The target is an archaeal TerB family tellurite resistance protein.

Target sequence: MALEPSRGLYLYLRTLNEALGDGIVTNDEAQILKVLANALGVRPSETAECLSVARGESVNPFDELEEDYSGHRMGDVTTYQTALIAALDDEVISEDEWSMLNSLRTLIGLQKDQHTMIEEAIRSMEDVDRTGLRRIERLNRFNTVCPY

Starting minibinder: NKLKELLIQEKDQSFWGVPDLKVWDGLDFSDEEDVEKMKKKYKKLKKEYEKIFEKRLKKIESQ

Predicted structure:
């Protein structure tokens, strides 16, 4: 199955590679990756192939294309915001989640003080709003209707 | 340092090319009319923020 290159797919694959590290994706990492896939427009059929690519079992669609897709894009901060909302849904950010977040933050060129601004904005949100939806559910609904 | 301080002084996320969380947070996602209004607003803001981001990046790179 051939993956069509995009900035969203590029960010997803780079984050997945960080999560795989030594070969195991933790439950906390998997939850963040699920939310990221939705935000980045990576379909369930594509995420299975992405895993194959990350394991070296399939051709990386960004071989020879890295420079075409590595540039910063306007939507990159929204992607980080999404990942951070997902990580904060578990209340405590694990060491593995921090590794993924720091890798993504660095990849998109976001500074630590900008991370703090984003975290403060997220923590000011109601966890459950007047419609009964949790913060992460509202994010998932938004990302479905306004993908990357 | 002065440029970094200027970026921090912007109180919403507009200087980063992403709309404020308030664009979508608080929305009733079961209300199709509200969702469509939000999509139109988001698309318009995204274009505006892209222009702002590009202008600021050019200023930084030209210094």
């Amino acid at each position: 199955m051939a993956l069509e290159p995009s900035r969203g797919l590029y960010l997803y694959l780079r984050t997945l590679n960080e999560a795989l590290g030594d070969g195991i994706v933790t439950n906390d990492e998997a939850q963040i990756l699920k939310v990221l896939a939705n935000a980045l427009g990576v379909r369930p059929s594509e995420t299975a192939e992405c895993l194959s690519v990350a394991r070296g079992e399939s051709v990386n669609p960004f071989d020879e294309l890295e420079e075409d897709y590595s540039g910063h894009r306007m939507g990159d901060v929204t992607t980080y915001q999404t990942a951070l909302i997902a990580a904060l849904d578990d209340e405590v950010i694990s060491e593995d989640e921090w590794s993924m977040l720091n890798s993504l933050r660095t990849l998109i060129g976001l500074q630590k003080d900008q991370h703090t601004m984003i975290e403060e904005a997220i923590r000011s949100m109601e966890d459950v709003d007047r419609t009964g939806l949790r913060r992460i559910e509202r994010l998932n609904r938004f990302n479905t209707v306004c993908p990357y | 340092n002065k440029l970094k301080e200027l970026l921090i002084q912007e109180k919403d996320q507009s200087f980063w090319g992403v709309p404020d969380l308030k664009v979508w947070d608080g929305l009733d996602f079961s209300d199709e009319e509200d969702v469509e209004k939000m999509k139109k607003k988001y698309k318009k803001l995204k274009k505006e923020y892209e222009k702002i981001f590009e202008k600021r990046l050019k200023k930084i790179e030209s210094q």

All structures and binding outcomes here are computed predictions, and none has been measured.

Problem: What does D20K, in the binder's first helix, do to the interaction?

Solution: It tightens the predicted interaction. D20 has no lasting contact, whereas K20 hydrogen-bonds to target T78 and lies against target F142, probably thanks to its longer reach. The binder also shifts, gaining contacts with target M74, Q81 and A121 but losing a salt bridge to R138, so the benefit may not be purely local. This variant becomes the parent.

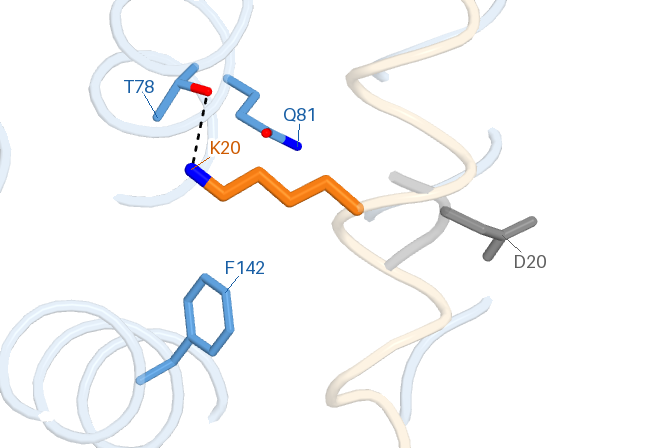
D20K, with the old side chain gray, the new one orange, and target T78, Q81 and F142 blue. In every panel, a dashed line is a polar contact in that particular model; the text follows the consensus of the predictions, so the two can differ.

Problem: How does predicted affinity change with W24L, in the first helix?

Solution: It falls sharply. W24 nestles among target M125, R138, L139 and F142, and with leucine the binder cannot be placed reliably. The smaller side chain probably cannot cover the same surface as the broad indole ring. W24 stays.

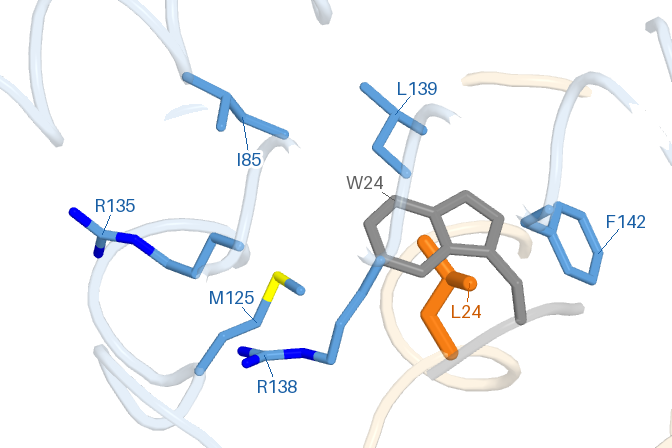
W24L beside target I85, M125, R138, L139 and F142.

Problem: Do D28E and F29S in the loop, with Y42F in the second helix, cost any binding?

Solution: Yes, much of the predicted binding is lost. In the parent, D28 forms a salt bridge with target R130, F29 rests on target R138, R141 and F142, and Y42 meets target F142 and C146. The variant has no dependable pose and is dropped. Losing the F29 ring is a plausible cause, but the mutations are not separated.

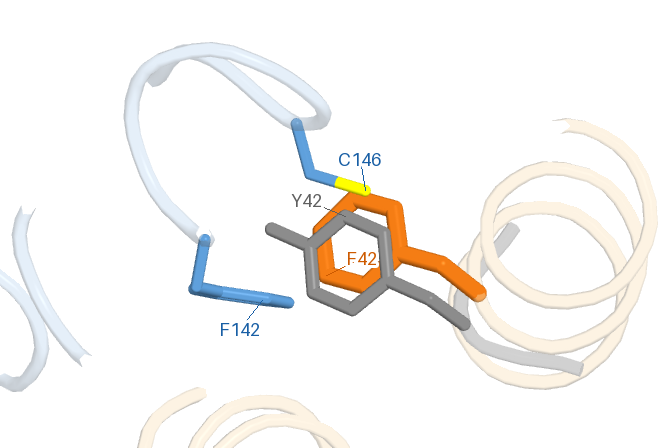
Y42F, overlaid on the parent's pose, with target F142 and C146.

Problem: Is the loop mutation L27V favourable for binding?

Solution: Yes, it is predicted to be favourable. Both side chains only graze target D129, and binder M38 loses contact with target C146, so the contacts do not explain the gain. L27V is carried forward.

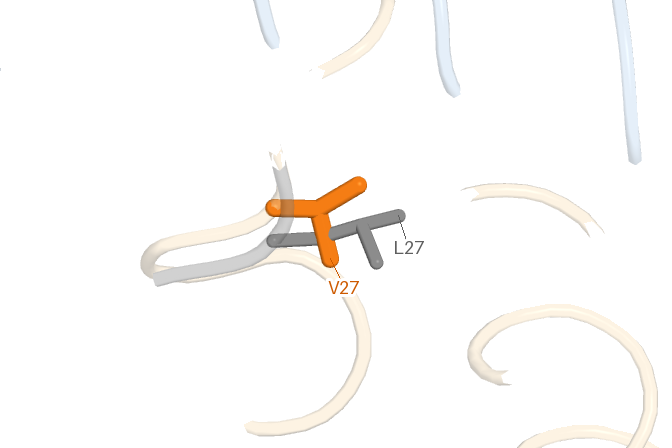
L27V, with no target residue near enough to draw.

Problem: Does D28S, in the loop, strengthen the binder's hold?

Solution: No, predicted binding gets far weaker. D28 only brushes target R130 and T131, yet serine leaves the binding arrangement uncertain. Aspartate may shape the loop or complement the nearby target arginines with its charge. D28 stays.

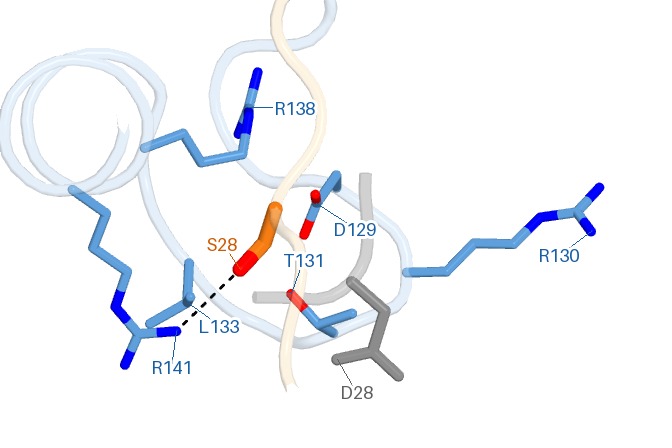
D28S near target D129, R130, T131, R138 and R141.

Problem: Does the loop mutation F29H make this a weaker binder?

Solution: Yes, a much weaker one in the prediction. Histidine keeps the contacts with target R138 and R141 but loses F142. A smaller, more polar ring seems a poor partner for that hydrophobic side chain. F29 stays.

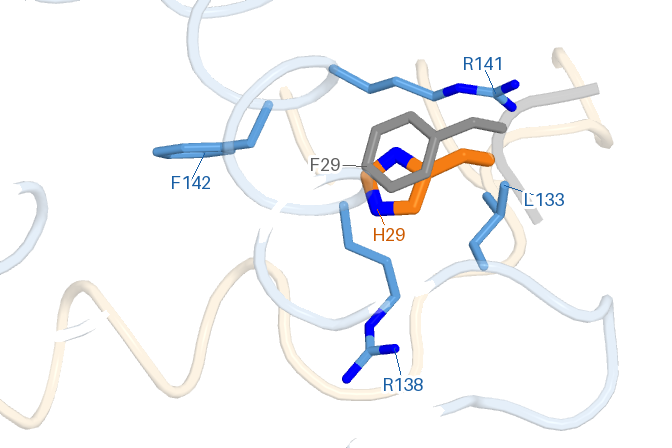
F29H beside target L133, R138, R141 and F142.

Problem: What do V18Y and W24E in the first helix, with K39Y in the second, do to the interaction?

Solution: They greatly loosen the modelled interaction. In the parent, V18 touches target M117 and A121, K39 touches target V145 and C146, and W24 fills a largely hydrophobic site. No convincing complex emerges, and the variant is dropped. A charge in place of W24 is a likely culprit, though the other mutations may contribute.

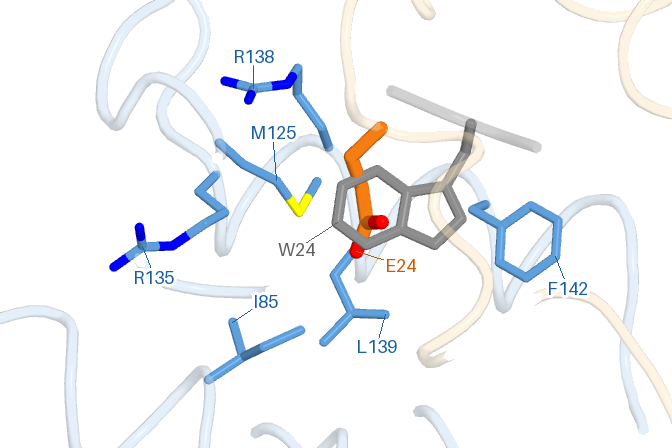
W24E, overlaid on the parent's pose, with target I85, M125, R138, L139 and F142.

Problem: What happens to predicted affinity with M38R, in the second helix?

Solution: It drops steeply. M38 sits against target F142 and V145, and with arginine the binder finds no clear position. This nonpolar patch probably accommodates a charge poorly. M38 stays.

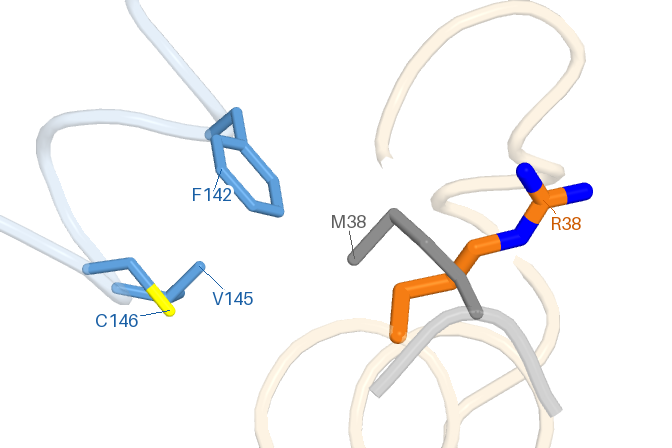
M38R beside target F142, V145 and C146.

Problem: Is there a binding cost to E5D and I8M in the first helix, combined with F29H?

Solution: Yes, a large predicted cost. Neither D5 nor M8 makes a steady contact, and H29 again misses target F142. Since F29H alone causes a large loss, it could account for this one. The parent stands.

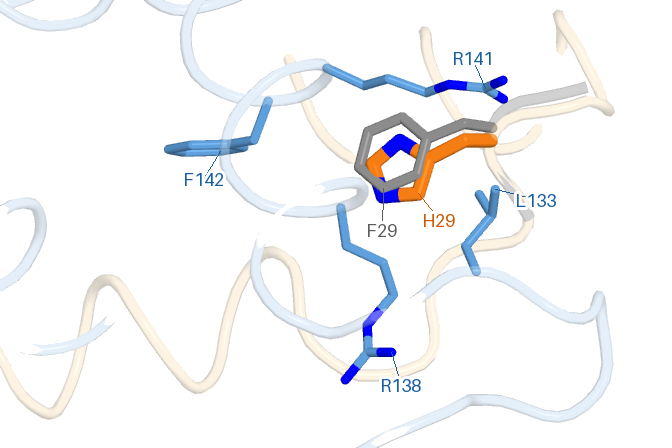
F29H with target L133, R138, R141 and F142.

Problem: Are L6V, Q13N and V23S, all in the first helix, favourable together?

Solution: They are predicted to be neutral. Binder positions 6 and 13 lack lasting contacts before and after, and position 23 only skims target F142. Elsewhere, a contact with target T78 appears and one with M117 disappears. The mutations are not kept.

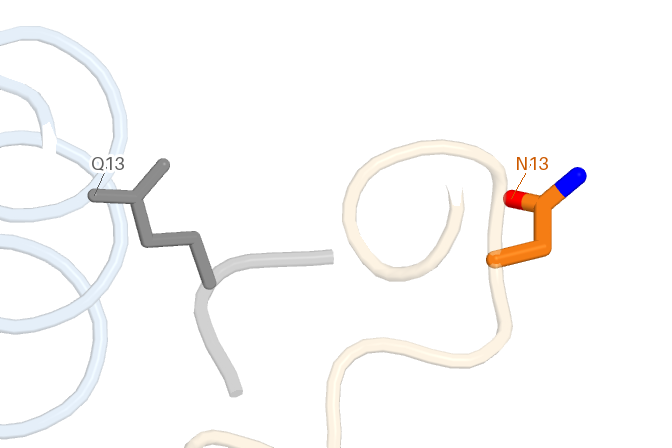
Q13N, with the parent overlaid on the new pose and no target residue near enough to draw.

Problem: Does V23I strengthen the hold on the target?

Solution: No, predicted binding stays roughly where it was. Isoleucine, like valine, hardly reaches target F142, suggesting that this first-helix position is peripheral. V23 stays.

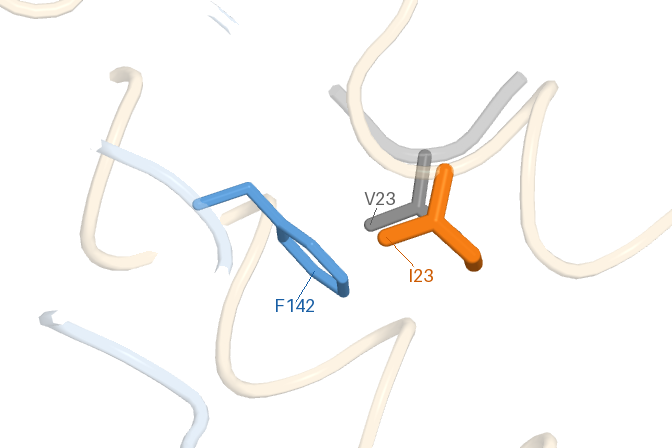
V23I beside target F142.

Problem: Does I8E, in the first helix, make the binder weaker?

Solution: Not weaker, just about equivalent in the prediction. Neither residue engages the target steadily, which may be why the charge is tolerated. I8 stays.

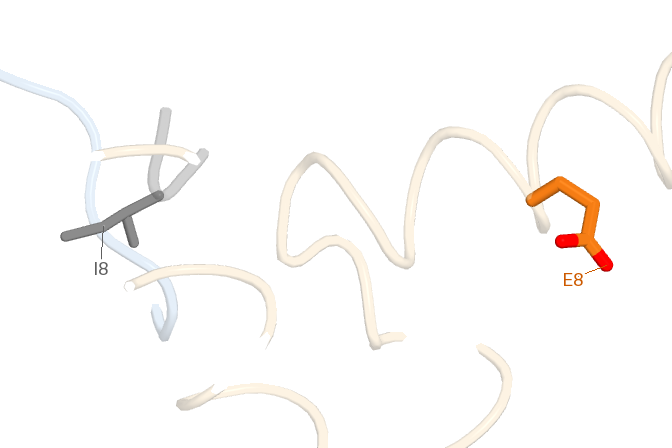
I8E, with the parent overlaid on the new pose and no target residue within drawing range.

Problem: What do L21A in the first helix, F29W in the loop and E50F in the second helix do to the interaction?

Solution: They loosen the predicted interaction severely. In the parent, L21 lies against target Q81, A121, I122 and M125, while E50 grazes target M74. The variant cannot be positioned with confidence and is dropped. Alanine may leave a gap, or tryptophan may crowd the F29 site, but these effects cannot be separated.

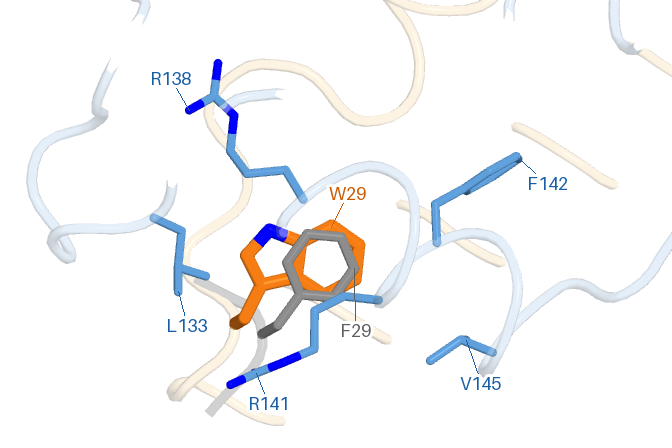
F29W among target L133, R138, R141, F142 and V145.

Problem: How does predicted affinity respond to the loop mutation D25W?

Solution: It holds steady. Tryptophan keeps the contact with target M125 and adds A121, while binder D12 gains a hydrogen bond to target H72. The extra contacts bring no clear benefit, and D25 stays.

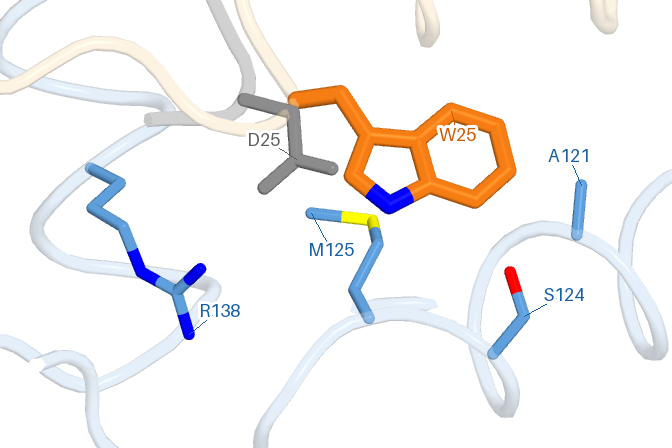
D25W beside target A121, S124, M125 and R138.

Problem: Do E5T, Q9I and W16Y, all in the first helix, cost any binding?

Solution: No, predicted binding improves. Where Q9 only brushes target H72, I9 settles against H72, G109 and Q114. Y16 meets target G75 and T78, whereas W16 has no steady partner, and T5 makes no lasting contact. Binder D12 and Q13 gain contacts with target H72 and I118 respectively, while binder V18 loses target M117 and A121. Closer seating of this stretch of helix may explain the gain, though no single mutation can be credited. All three are carried forward.

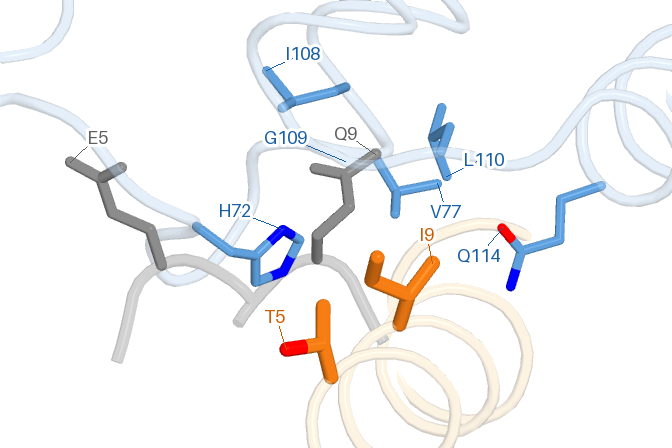
Q9I and E5T, with the parent overlaid on the new pose, near target H72, V77, G109 and Q114.

Problem: Is F29L a favourable change in the loop?

Solution: No, it is predicted to be strongly unfavourable. F29 spans target R138, R141 and F142, and leucine yields no trustworthy pose. Hydrophobicity alone seems insufficient, and together with F29H this suggests a need for a flat, nonpolar ring. F29 stays.

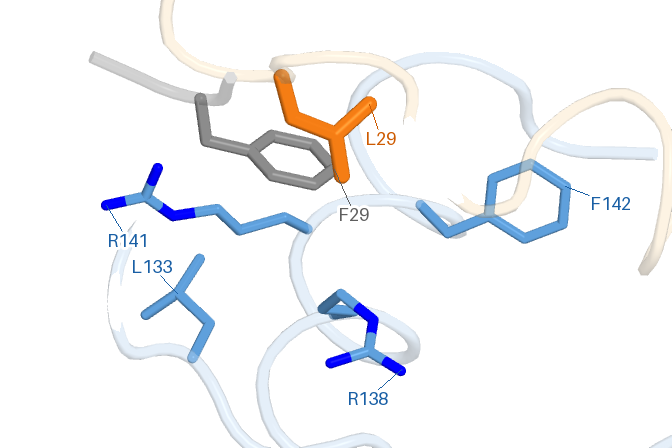
F29L beside target L133, R138, R141 and F142.

Problem: Do I9Q, K11Y and Q13F, in the first helix, strengthen the binder's hold?

Solution: Yes, they strengthen predicted binding. The restored Q9 still touches target H72 and hydrogen-bonds to Q114 and the G109 backbone. Y11 reaches target M74, where K11 has no steady contact. F13 gives up target V77 and a hydrogen bond to Q81, and lies against Q114, M117 and I118. Binder I8 and D12 also meet target M74, while binder Y16 trades target G75 and T78 for a backbone hydrogen bond to Q81. Both nonpolar coverage and new hydrogen bonds may help, and the mutations are kept together.

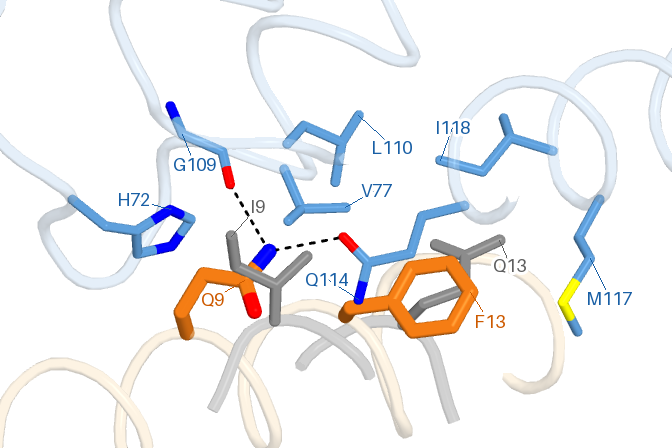
Q13F and I9Q among target H72, G109, Q114, M117 and I118.

This last variant is the best overall. It carries E5T, K11Y, Q13F, W16Y, D20K and L27V, and is predicted to bind far better than the start, with a confidently modelled interface.

Final sequence: NKLKTLLIQEYDFSFYGVPKLKVWDGVDFSDEEDVEKMKKKYKKLKKEYEKIFEKRLKKIESQ

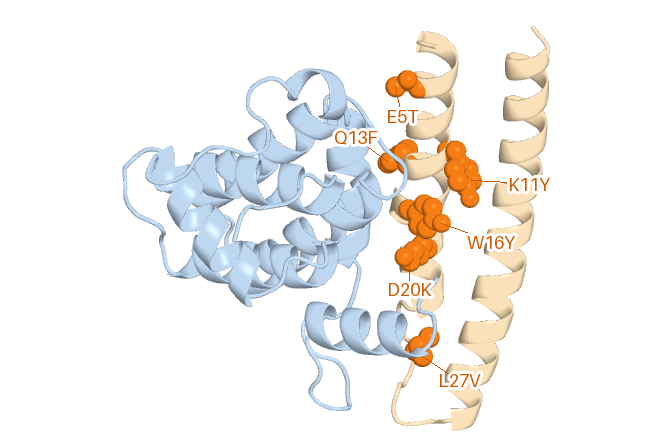
The final complex, with the target pale blue, the binder pale orange and side chains that differ from the start as orange spheres.

The predictions favour a hydrophobic core around target F142, with tryptophan at binder position 24, phenylalanine at 29 and methionine at 38. Around it they favour lysine over aspartate at 20, valine over leucine at 27, and aspartate at 28, although the last two make little contact. Along the binder's first helix, they favour Q9, Y11 and F13 as a set, supplying hydrogen bonds near target Q114 and aromatic rings against target M74, M117 and I118. Binder D12 adds hydrogen bonds to target H72 and the backbone from G75 to V77.

The changes to avoid in the binder are shrinking W24, replacing F29 with a polar or non-aromatic residue, putting arginine at 38 and putting serine at 28. The substitutions tried at binder positions 23 and 25 make little predicted difference.